A minibinder against a protein-tyrosine-phosphatase

The target was a protein-tyrosine-phosphatase with this sequence: MTKVLFVCLGNICRSPMAEGLLKKMVAEDGQSDRFLIDSAATSTYEVGRSPHKGTKKILENENVDTSQMIARQITEEDFQRFDWIIGMDQSNVEDLQRMAPTDAQHKIHLFLSRVPGKETQNVPDPYYTDNFDETYQLLTEGLKYWMQEWKKDK

The starting binder had this sequence: QRRRRRRARRLFRQFLERLRDHFEDYRAENDDEDDDDYDEEYEEFAAPRIFAYLRYMRRQLAQ

This is the structural model for those sequences.
């Protein structure tokens, strides 16, 4: 089983979009039972809220149900439970490194780190850019390479 | 420098408009229709998000 946690600042834009898109991808491949997929925030800013309407719109166009997605802050238990803890930008990764125990540091990755030519790039925060399509395209591209890595792992 | 300040102000005003819209969606989601304290509620919602915006934009310029 591959256990993946996507993390951004607020858990209403980027990380729920990545969560929903990956859930769809693994379901289309008949692999849902091989994955545990969730998302969380580094901050408390949006705790308890549903995804931003821009993210909901994209996921609804992908036929992904968002009704059960609730923003939450990452916990100590998350660092033990998940195999892959993936920050959307360098600030997320730095925050995760400060929060994580020593034995979980190796689980922390930058989202685009597997995309050739974009390994150090950030996924833009559409809360500030107002460009949900740009974020969606980068998440779709990055998830393709993440799936290649996780399929090799089986 | 004057052109950069003008652009920064425009982007900030555009963000503030979206922030107000986000606040209205938040209020509707929480069924918060009694609103004697609207301005206080907005300030509590907006302040941390404005700070986060300024922090995000500062980091974008440093790249």
């Amino acid at each position: 089983m591959t256990k993946v946690l996507f993390v951004c600042l607020g858990n209403i834009c980027r990380s729920p979009m990545a969560e929903g898109l990956l859930k769809k991808m693994v379901a289309e491949d008949g692999q849902s039972d091989r994955f545990l997929i969730d998302s969380a925030a580094t901050s408390t800013y949006e705790v308890g809220r549903s995804p931003h309407k821009g993210t909901k719109k994209i996921l609804e166009n992908e036929n992904v149900d968002t009704s059960q997605m609730i923003a939450r802050q990452i916990t100590e238990e998350d660092f033990q439970r998940f195999d892959w803890i993936i920050g959307m930008d360098q600030s997320n990764v730095e925050d995760l490194q400060r929060m994580a125990p020593t034995d979980a540091q190796h689980k922390i990755h930058l989202f685009l780190s597997r995309v050739p030519g974009k390994e150090t790039q950030n996924v833009p925060d559409p809360y500030y850019t107002d460009n949900f399509d740009e974020t969606y395209q980068l998440l779709t591209e990055g998830l393709k390479y993440w799936m290649q890595e996780w399929k090799k792992d089986k | 420098q004057r052109r950069r300040r003008r652009r920064a102000r425009r982007l900030f005003r555009q963000f503030l408009e979206r922030l107000r819209d986000h606040f209205e969606d938040y209020r509707a989601e929480n069924d918060d229709e009694d609103d004697d304290d609207y301005d206080e509620e907005y300030e509590e919602f907006a302040a941390p998000r404005i700070f986060a915006y300024l922090r995000y934009m500062r980091r974008q310029l440093a790249q």

All structures and binding outcomes described here are predictions, with no laboratory measurement behind them.

Round 1 introduced p.Arg18Leu/p.Arg49His/p.Tyr56Trp into the binder. The original residues hydrogen-bonded to the backbone of target Tyr128, Tyr45 and Asp125, respectively, and binder Arg49 also formed a salt bridge with target Glu46. The prediction read as a large loss for binding. No reliable pose emerged, perhaps because several polar anchors had changed together.

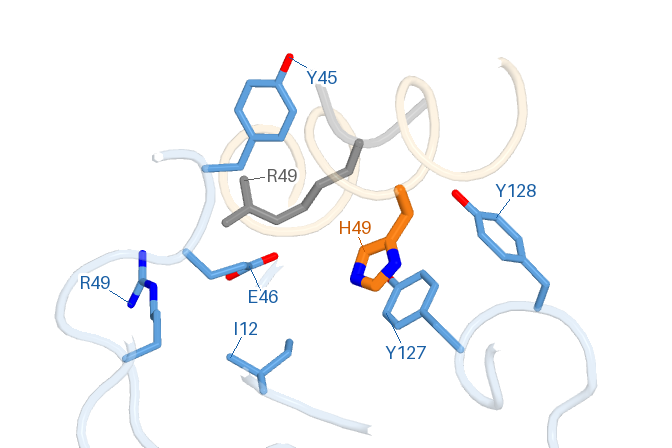
Substitution p.Arg49His, with the old side chain gray, the new one orange, and target residues including Tyr45, Glu46 and Arg49 blue. Dashes in these pictures mark polar contacts in a single prediction; the discussion ignores those that don't recur across predictions.

Round 2 tried p.Phe15Leu/p.Ala52Ser. In the binder's first helix, Phe15 lay against target Tyr127 and Tyr128; in its second, Ala52 met target Tyr45. In silico, affinity declined steeply relative to the running best, still the starting design. The variant could not be placed with confidence. Leucine may have covered the tyrosines less well than a flat ring.

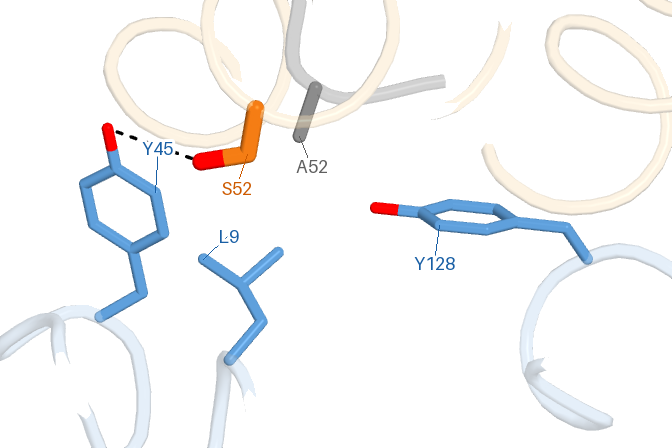
Substitution p.Ala52Ser beside target Leu9, Tyr45 and Tyr128.

Round 3 combined p.Arg18Phe/p.Ala52Asp/p.Tyr56Trp. Besides their backbone bonds, binder Arg18 and Tyr56 rested on target Asp130 and Tyr128, respectively, while binder Ala52 touched target Tyr45. The set amounted to a major downgrade to predicted binding and left the pose uncertain. Phenylalanine cannot replace arginine's hydrogen bond, and a carboxylate may have been unwelcome against an aromatic ring.

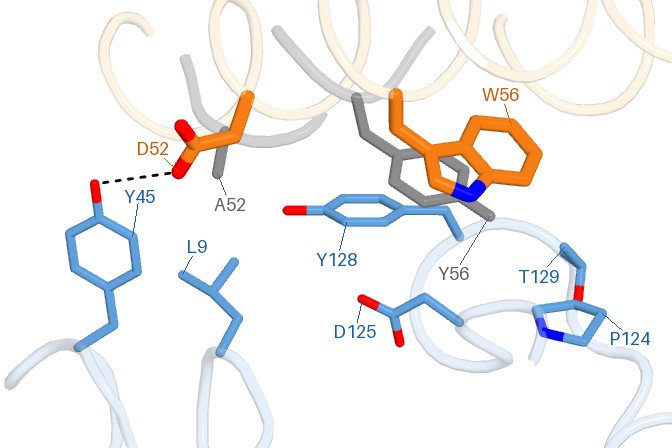
Substitutions p.Tyr56Trp/p.Ala52Asp with target Tyr45, Asp125 and Tyr128.

Round 4 made p.Asp25Gly/p.Tyr26Met/p.Arg49Phe. Binder Asp25 and Arg49 formed salt bridges with target Lys53 and Glu46, respectively, and binder Tyr26 leaned on target Arg49. Binding was expected to deteriorate severely. No dependable complex was found, plausibly because both charge pairs were removed and glycine tends to loosen a helix.

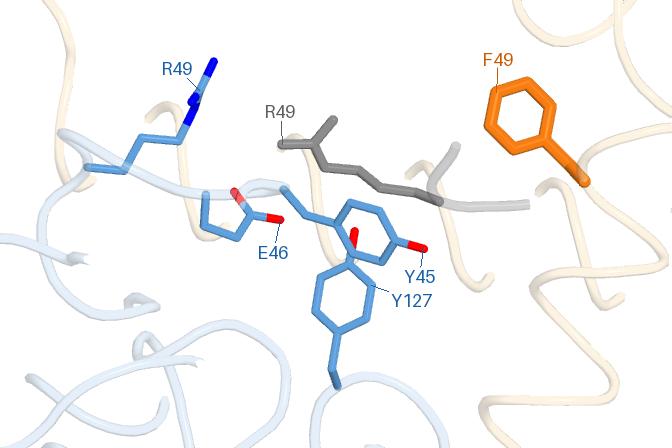
Substitution p.Arg49Phe, overlaid on the earlier design's pose, near target Tyr45, Glu46 and Arg49.

Round 5 tested p.Leu19Gln/p.Ala52Lys, where binder Leu19 grazed target Tyr127 and binder Ala52 sat against target Tyr45. Affinity was estimated to be far lower than that of the running best. The new contacts could not be established, but long polar side chains may have suited these nonpolar positions poorly.

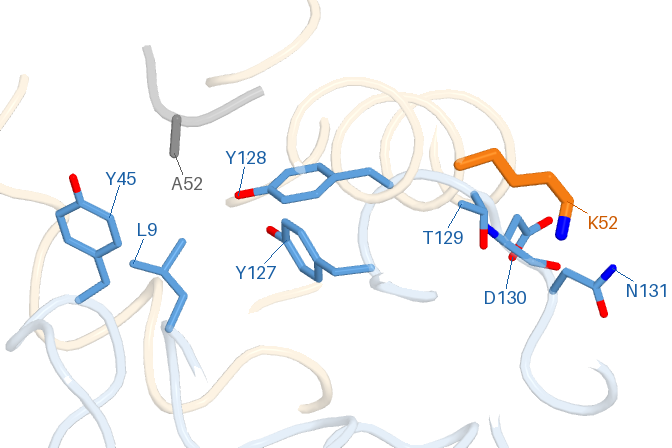
Substitution p.Ala52Lys, overlaid on the earlier design's pose, near target Leu9, Tyr45 and Tyr128.

Round 6 brought p.His22Asp/p.Tyr53Phe/p.Arg58Gly. Binder His22 touched and hydrogen-bonded to target Tyr127, binder Tyr53 lay on target Tyr128, and binder Arg58 had no lasting contact. The predicted effect on affinity was strongly beneficial, and the variant became the running best.

Binder Asp22 kept the interactions with target Tyr127 and added a salt bridge to target Arg49, despite lying near the like charge of target Glu46. Binder Phe53 still met target Tyr128, binder Gly58 stayed uninvolved, and binder Tyr56 lost its hold on target Asp125. The new charge pair was the most evident explanation, although no variant separated the three substitutions.

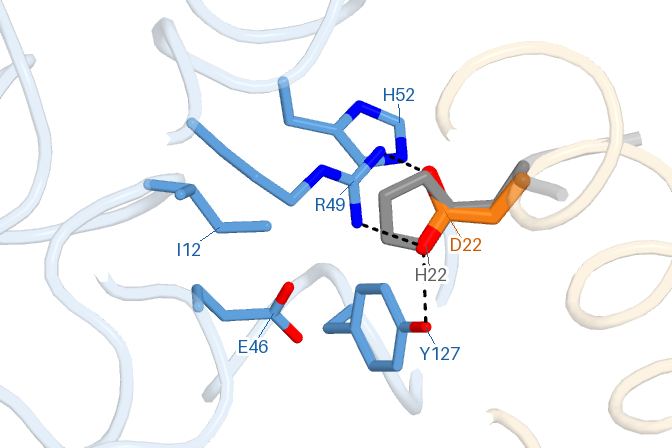
Substitution p.His22Asp among target Glu46, Arg49, His52 and Tyr127.

Round 7 applied p.Asp25Leu/p.Phe53Trp to this new background, at binder residues that paired with target Lys53 and contacted target Tyr128, respectively. The calculation pointed to a loss for binding. Binder Trp53 kept its contact, but Leu25 only brushed target Arg49. Binder Glu29 lost a hydrogen bond to target Ser50, while binder Tyr56 regained target Asp125. The missing salt bridge and hydrogen bond may have outweighed that recovery.

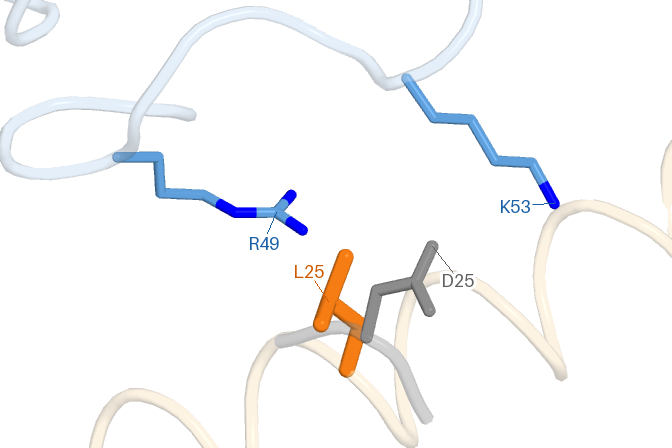
Substitution p.Asp25Leu beside target Arg49 and Lys53.

Round 8 introduced p.Leu19Pro/p.Tyr26Leu. Binder Leu19 lightly touched target Tyr127, and binder Tyr26 lay along target Arg49. Computed affinity fell far below that of the running best, with no trustworthy pose. Proline lacks the backbone hydrogen-bond donor that a helix uses and may have distorted the first helix.

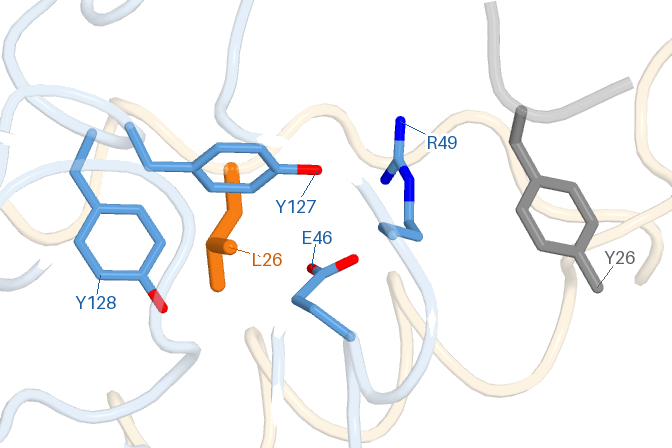
Substitution p.Tyr26Leu, overlaid on the earlier design's pose, near target Glu46, Arg49 and Tyr127.

Round 9 paired p.Phe15Met/p.Glu29Tyr. Binder Phe15 spanned target Tyr127 and Tyr128, while binder Glu29 made a salt bridge to target Arg49 and a hydrogen bond to target Ser50. This counted as a severe downgrade to modelled binding. Met15 reached only target Tyr128, and Tyr29 found no stable partner. Contacts gained by binder Tyr56 and Arg59, with target Asp125 and Ser91, apparently could not compensate.

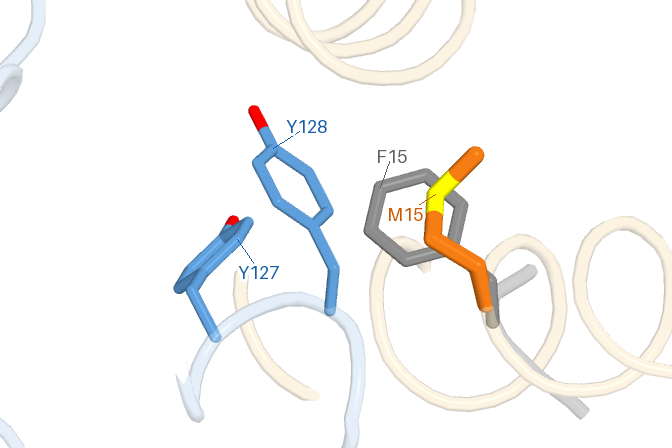
Substitution p.Phe15Met beside target Tyr127 and Tyr128.

Round 10 made p.Asp22His/p.Glu29Asp, at two binder carboxylates that both paired with target Arg49. Binding was predicted to deteriorate greatly, and the pose was unresolved. Histidine removed one negative charge and aspartate shortened the reach of the other, which probably left the target arginine poorly matched.

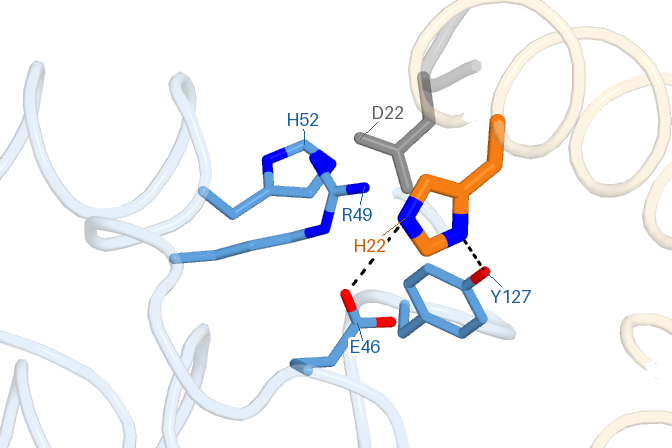
Substitution p.Asp22His among target Glu46, Arg49, His52 and Tyr127.

Round 11 tried p.Phe45Trp/p.Tyr56Trp in the second helix. Binder Phe45 skimmed target Arg49 and Tyr127, and binder Tyr56 rested on target Tyr128. Affinity was estimated to be higher than that of the running best, and both substitutions were carried forward.

Each tryptophan kept its predecessor's contacts. Binder Leu19 now settled against target Tyr127, although binder Glu29 lost its salt bridge to target Arg49. The larger rings may have tightened the fit around the target tyrosines, but neither could be credited alone. Trp56 had also appeared in rounds 1 and 3, suggesting that those losses arose from its companions or from the earlier background.

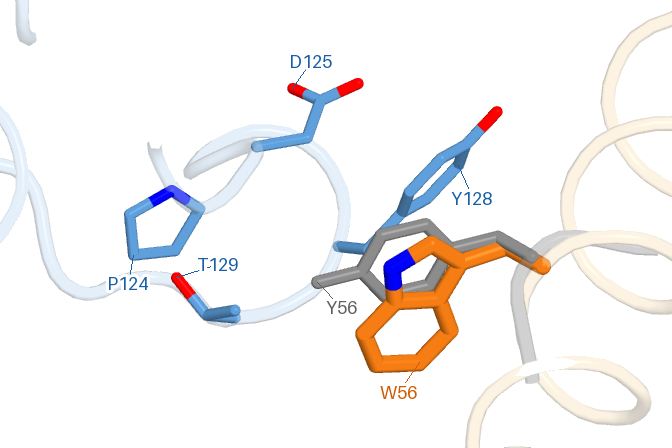
Substitution p.Tyr56Trp near target Pro124, Asp125, Tyr128 and Thr129.

Round 12 combined p.Phe15Leu/p.Arg18Tyr/p.Trp56Val. All three original residues engaged target Tyr128, the rings by packing and the arginine by a hydrogen bond to its backbone. The expected effect on affinity was strongly detrimental. No convincing pose remained, possibly because so much of the grip on that tyrosine changed at once.

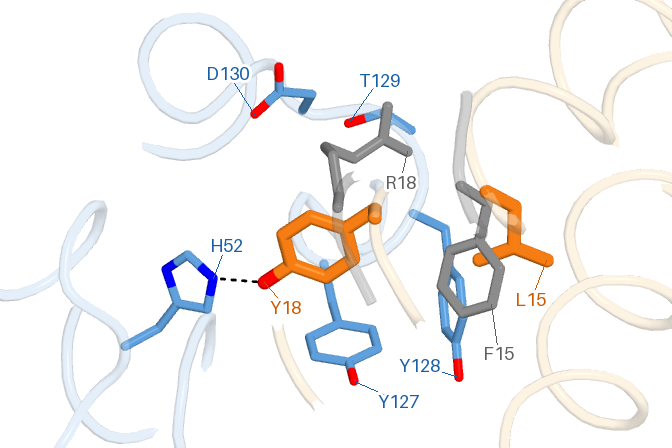
Substitutions p.Arg18Tyr/p.Phe15Leu with target Tyr127, Tyr128 and Asp130.

Round 13 tested p.Leu19Tyr/p.Glu29Val. Binder Leu19 sat on target Tyr127, and binder Glu29 hydrogen-bonded to the side chain and backbone of target Ser50. By prediction, this was a large loss for binding, and the binder's placement was uncertain. Valine could not make those bonds, and tyrosine may have crowded the leucine's space.

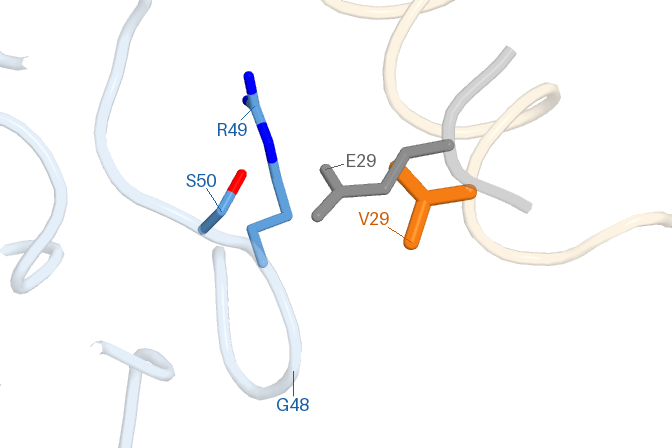
Substitution p.Glu29Val beside target Gly48, Arg49 and Ser50.

Round 14 introduced p.Phe53Tyr/p.Arg55Val/p.Trp56Met. Binder Phe53 and Trp56 pressed against target Tyr128, and binder Arg55 hydrogen-bonded to target Tyr45. In silico, affinity dropped sharply relative to the running best. Tyr53 and Met56 still reached target Tyr128, and binder Arg18 gained a salt bridge to target Asp130, but Val55 made no persistent contact. The lost hydrogen bond or poorer aromatic packing could have been responsible.

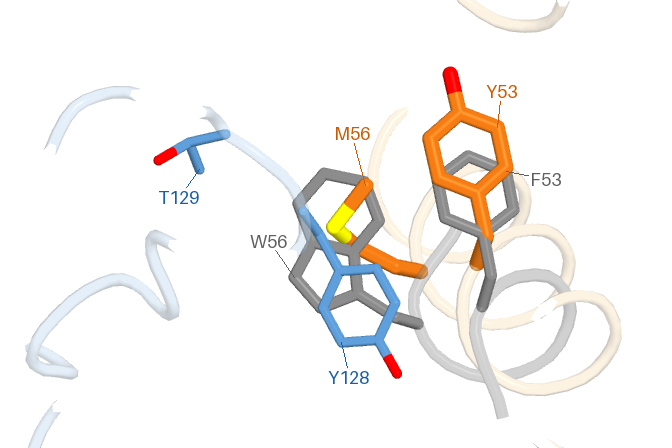
Substitutions p.Trp56Met/p.Phe53Tyr with target Tyr128 and Thr129.

Round 15 made p.Leu19Trp/p.Ala52Tyr/p.Arg59Phe. Binder Leu19 contacted target Tyr127, binder Ala52 now only grazed target Tyr45 and Tyr128, and binder Arg59 just reached target Ser91. The result was a major downgrade to predicted binding, without a well-defined complex. The added rings may have been too bulky to let the helices approach.

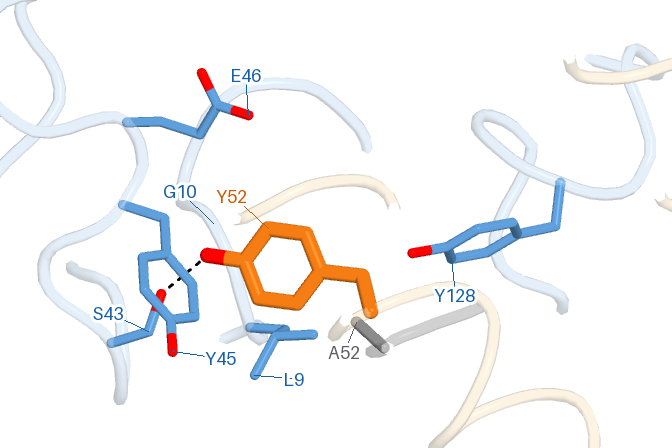
Substitution p.Ala52Tyr near target Leu9, Tyr45 and Tyr128.

Round 16 paired p.Arg49Phe/p.Arg55Gly. Both binder arginines hydrogen-bonded to target Tyr45, and the first also bridged to target Glu46. In the model, binding deteriorated heavily and no pose was secure. As in round 4, relieving the like-charge approach between binder Arg49 and target Arg49 seemed insufficient to pay for the lost polar bonds.

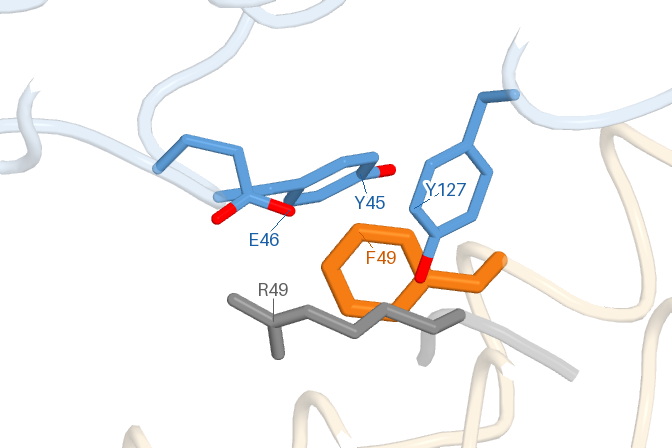
Substitution p.Arg49Phe beside target Tyr45, Glu46 and Tyr127.

Round 17 tried p.Phe15Tyr/p.Asp25Gln, at the binder's ring against target Tyr127 and Tyr128 and its salt bridge to target Lys53. Estimated affinity was much lower than that of the running best. Tyr15 retained the ring contacts, while Gln25 touched target Lys53 and hydrogen-bonded to the backbone of target Pro51 and Lys53. Binder Glu29 lost its bond to the backbone of target Ser50. Neutral bonds may have been a poor exchange for a charge pair, but the contacts did not fully explain so large a fall.

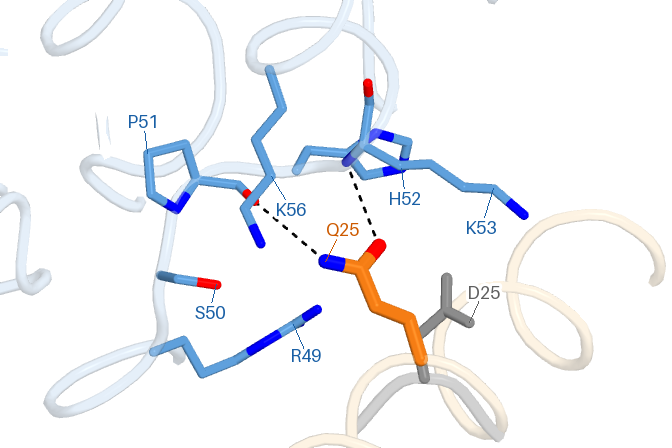
Substitution p.Asp25Gln near target Ser50, Pro51 and Lys53.

Round 18 tested p.Phe15Leu/p.Asp22Ser. Both original residues touched target Tyr127, and binder Asp22 also paired with target Arg49. The computed effect on affinity was highly detrimental, with no reliable pose. Losing the charge and reducing aromatic cover were both plausible causes, consistent with rounds 10 and 2.

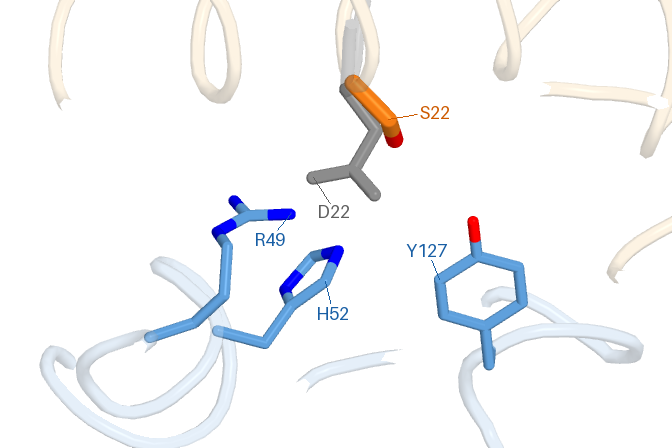
Substitution p.Asp22Ser beside target Arg49, His52 and Tyr127.

Round 19 combined p.Arg18Ile/p.Arg49His/p.Ala52His. Binder Arg18 bonded to the backbone of target Tyr128, binder Arg49 held target Tyr45 and Glu46, and binder Ala52 brushed target Tyr45 and Tyr128. The prediction again read as a large loss for binding.

Binder Ile18 kept only the contact with target Asp130. Binder His49 hydrogen-bonded to target Glu46 and touched target Tyr127, while binder His52 lay against target Leu9 and Tyr45, bonding to the latter. Binder Glu29 recovered its salt bridge, but binder Arg55 let go of target Tyr45. The new contacts were apparently worth less than those the arginines had supplied.

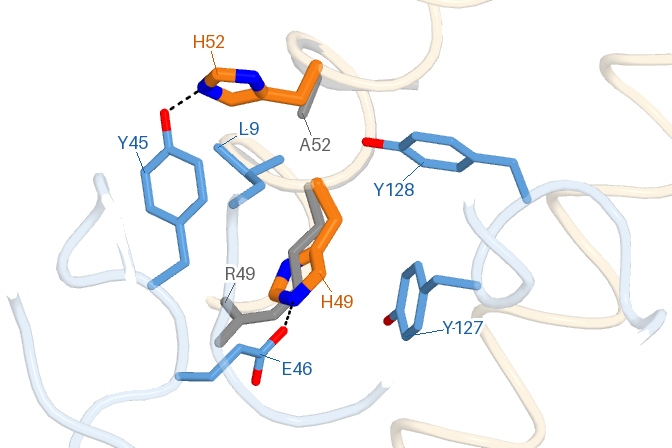
Substitutions p.Arg49His/p.Ala52His with target Leu9, Tyr45, Glu46 and Tyr127.

The best design overall came from round 11, carried p.His22Asp/p.Phe45Trp/p.Tyr53Phe/p.Tyr56Trp/p.Arg58Gly, and was predicted to bind far better than the start. Its sequence was: QRRRRRRARRLFRQFLERLRDDFEDYRAENDDEDDDDYDEEYEEWAAPRIFAFLRWMGRQLAQ

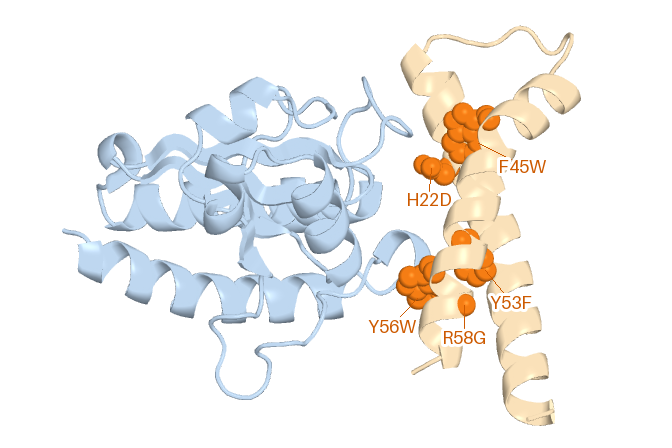
The final complex, with the target pale blue, the binder pale orange, and side chains that differ from the start as orange spheres.

The predictions favored a binder that surrounded target Tyr127 and Tyr128 with hydrophobic side chains: phenylalanine at positions 15 and 53, leucine at 19 and tryptophan at 56, with another tryptophan at the margin at 45. They also favored an acidic stripe along the first helix, with binder Asp22 facing target Arg49, binder Asp25 facing target Lys53, and binder Glu29 reaching target Ser50. Binder Tyr26 and Pro48 added packing against target Arg49 and Tyr45, respectively. Arginines supplied the other polar anchors, from position 18 to the backbone of target Tyr128, from 49 to target Tyr45 and Glu46, and from 55 to target Tyr45.

Because substitutions always came in groups, these preferences remained inferences. The predictions disfavored variants that neutralized those charged anchors, replaced binder Phe15 or Leu19, put nonaromatic residues at 56, or enlarged binder Ala52, even in cases where new contacts appeared in exchange.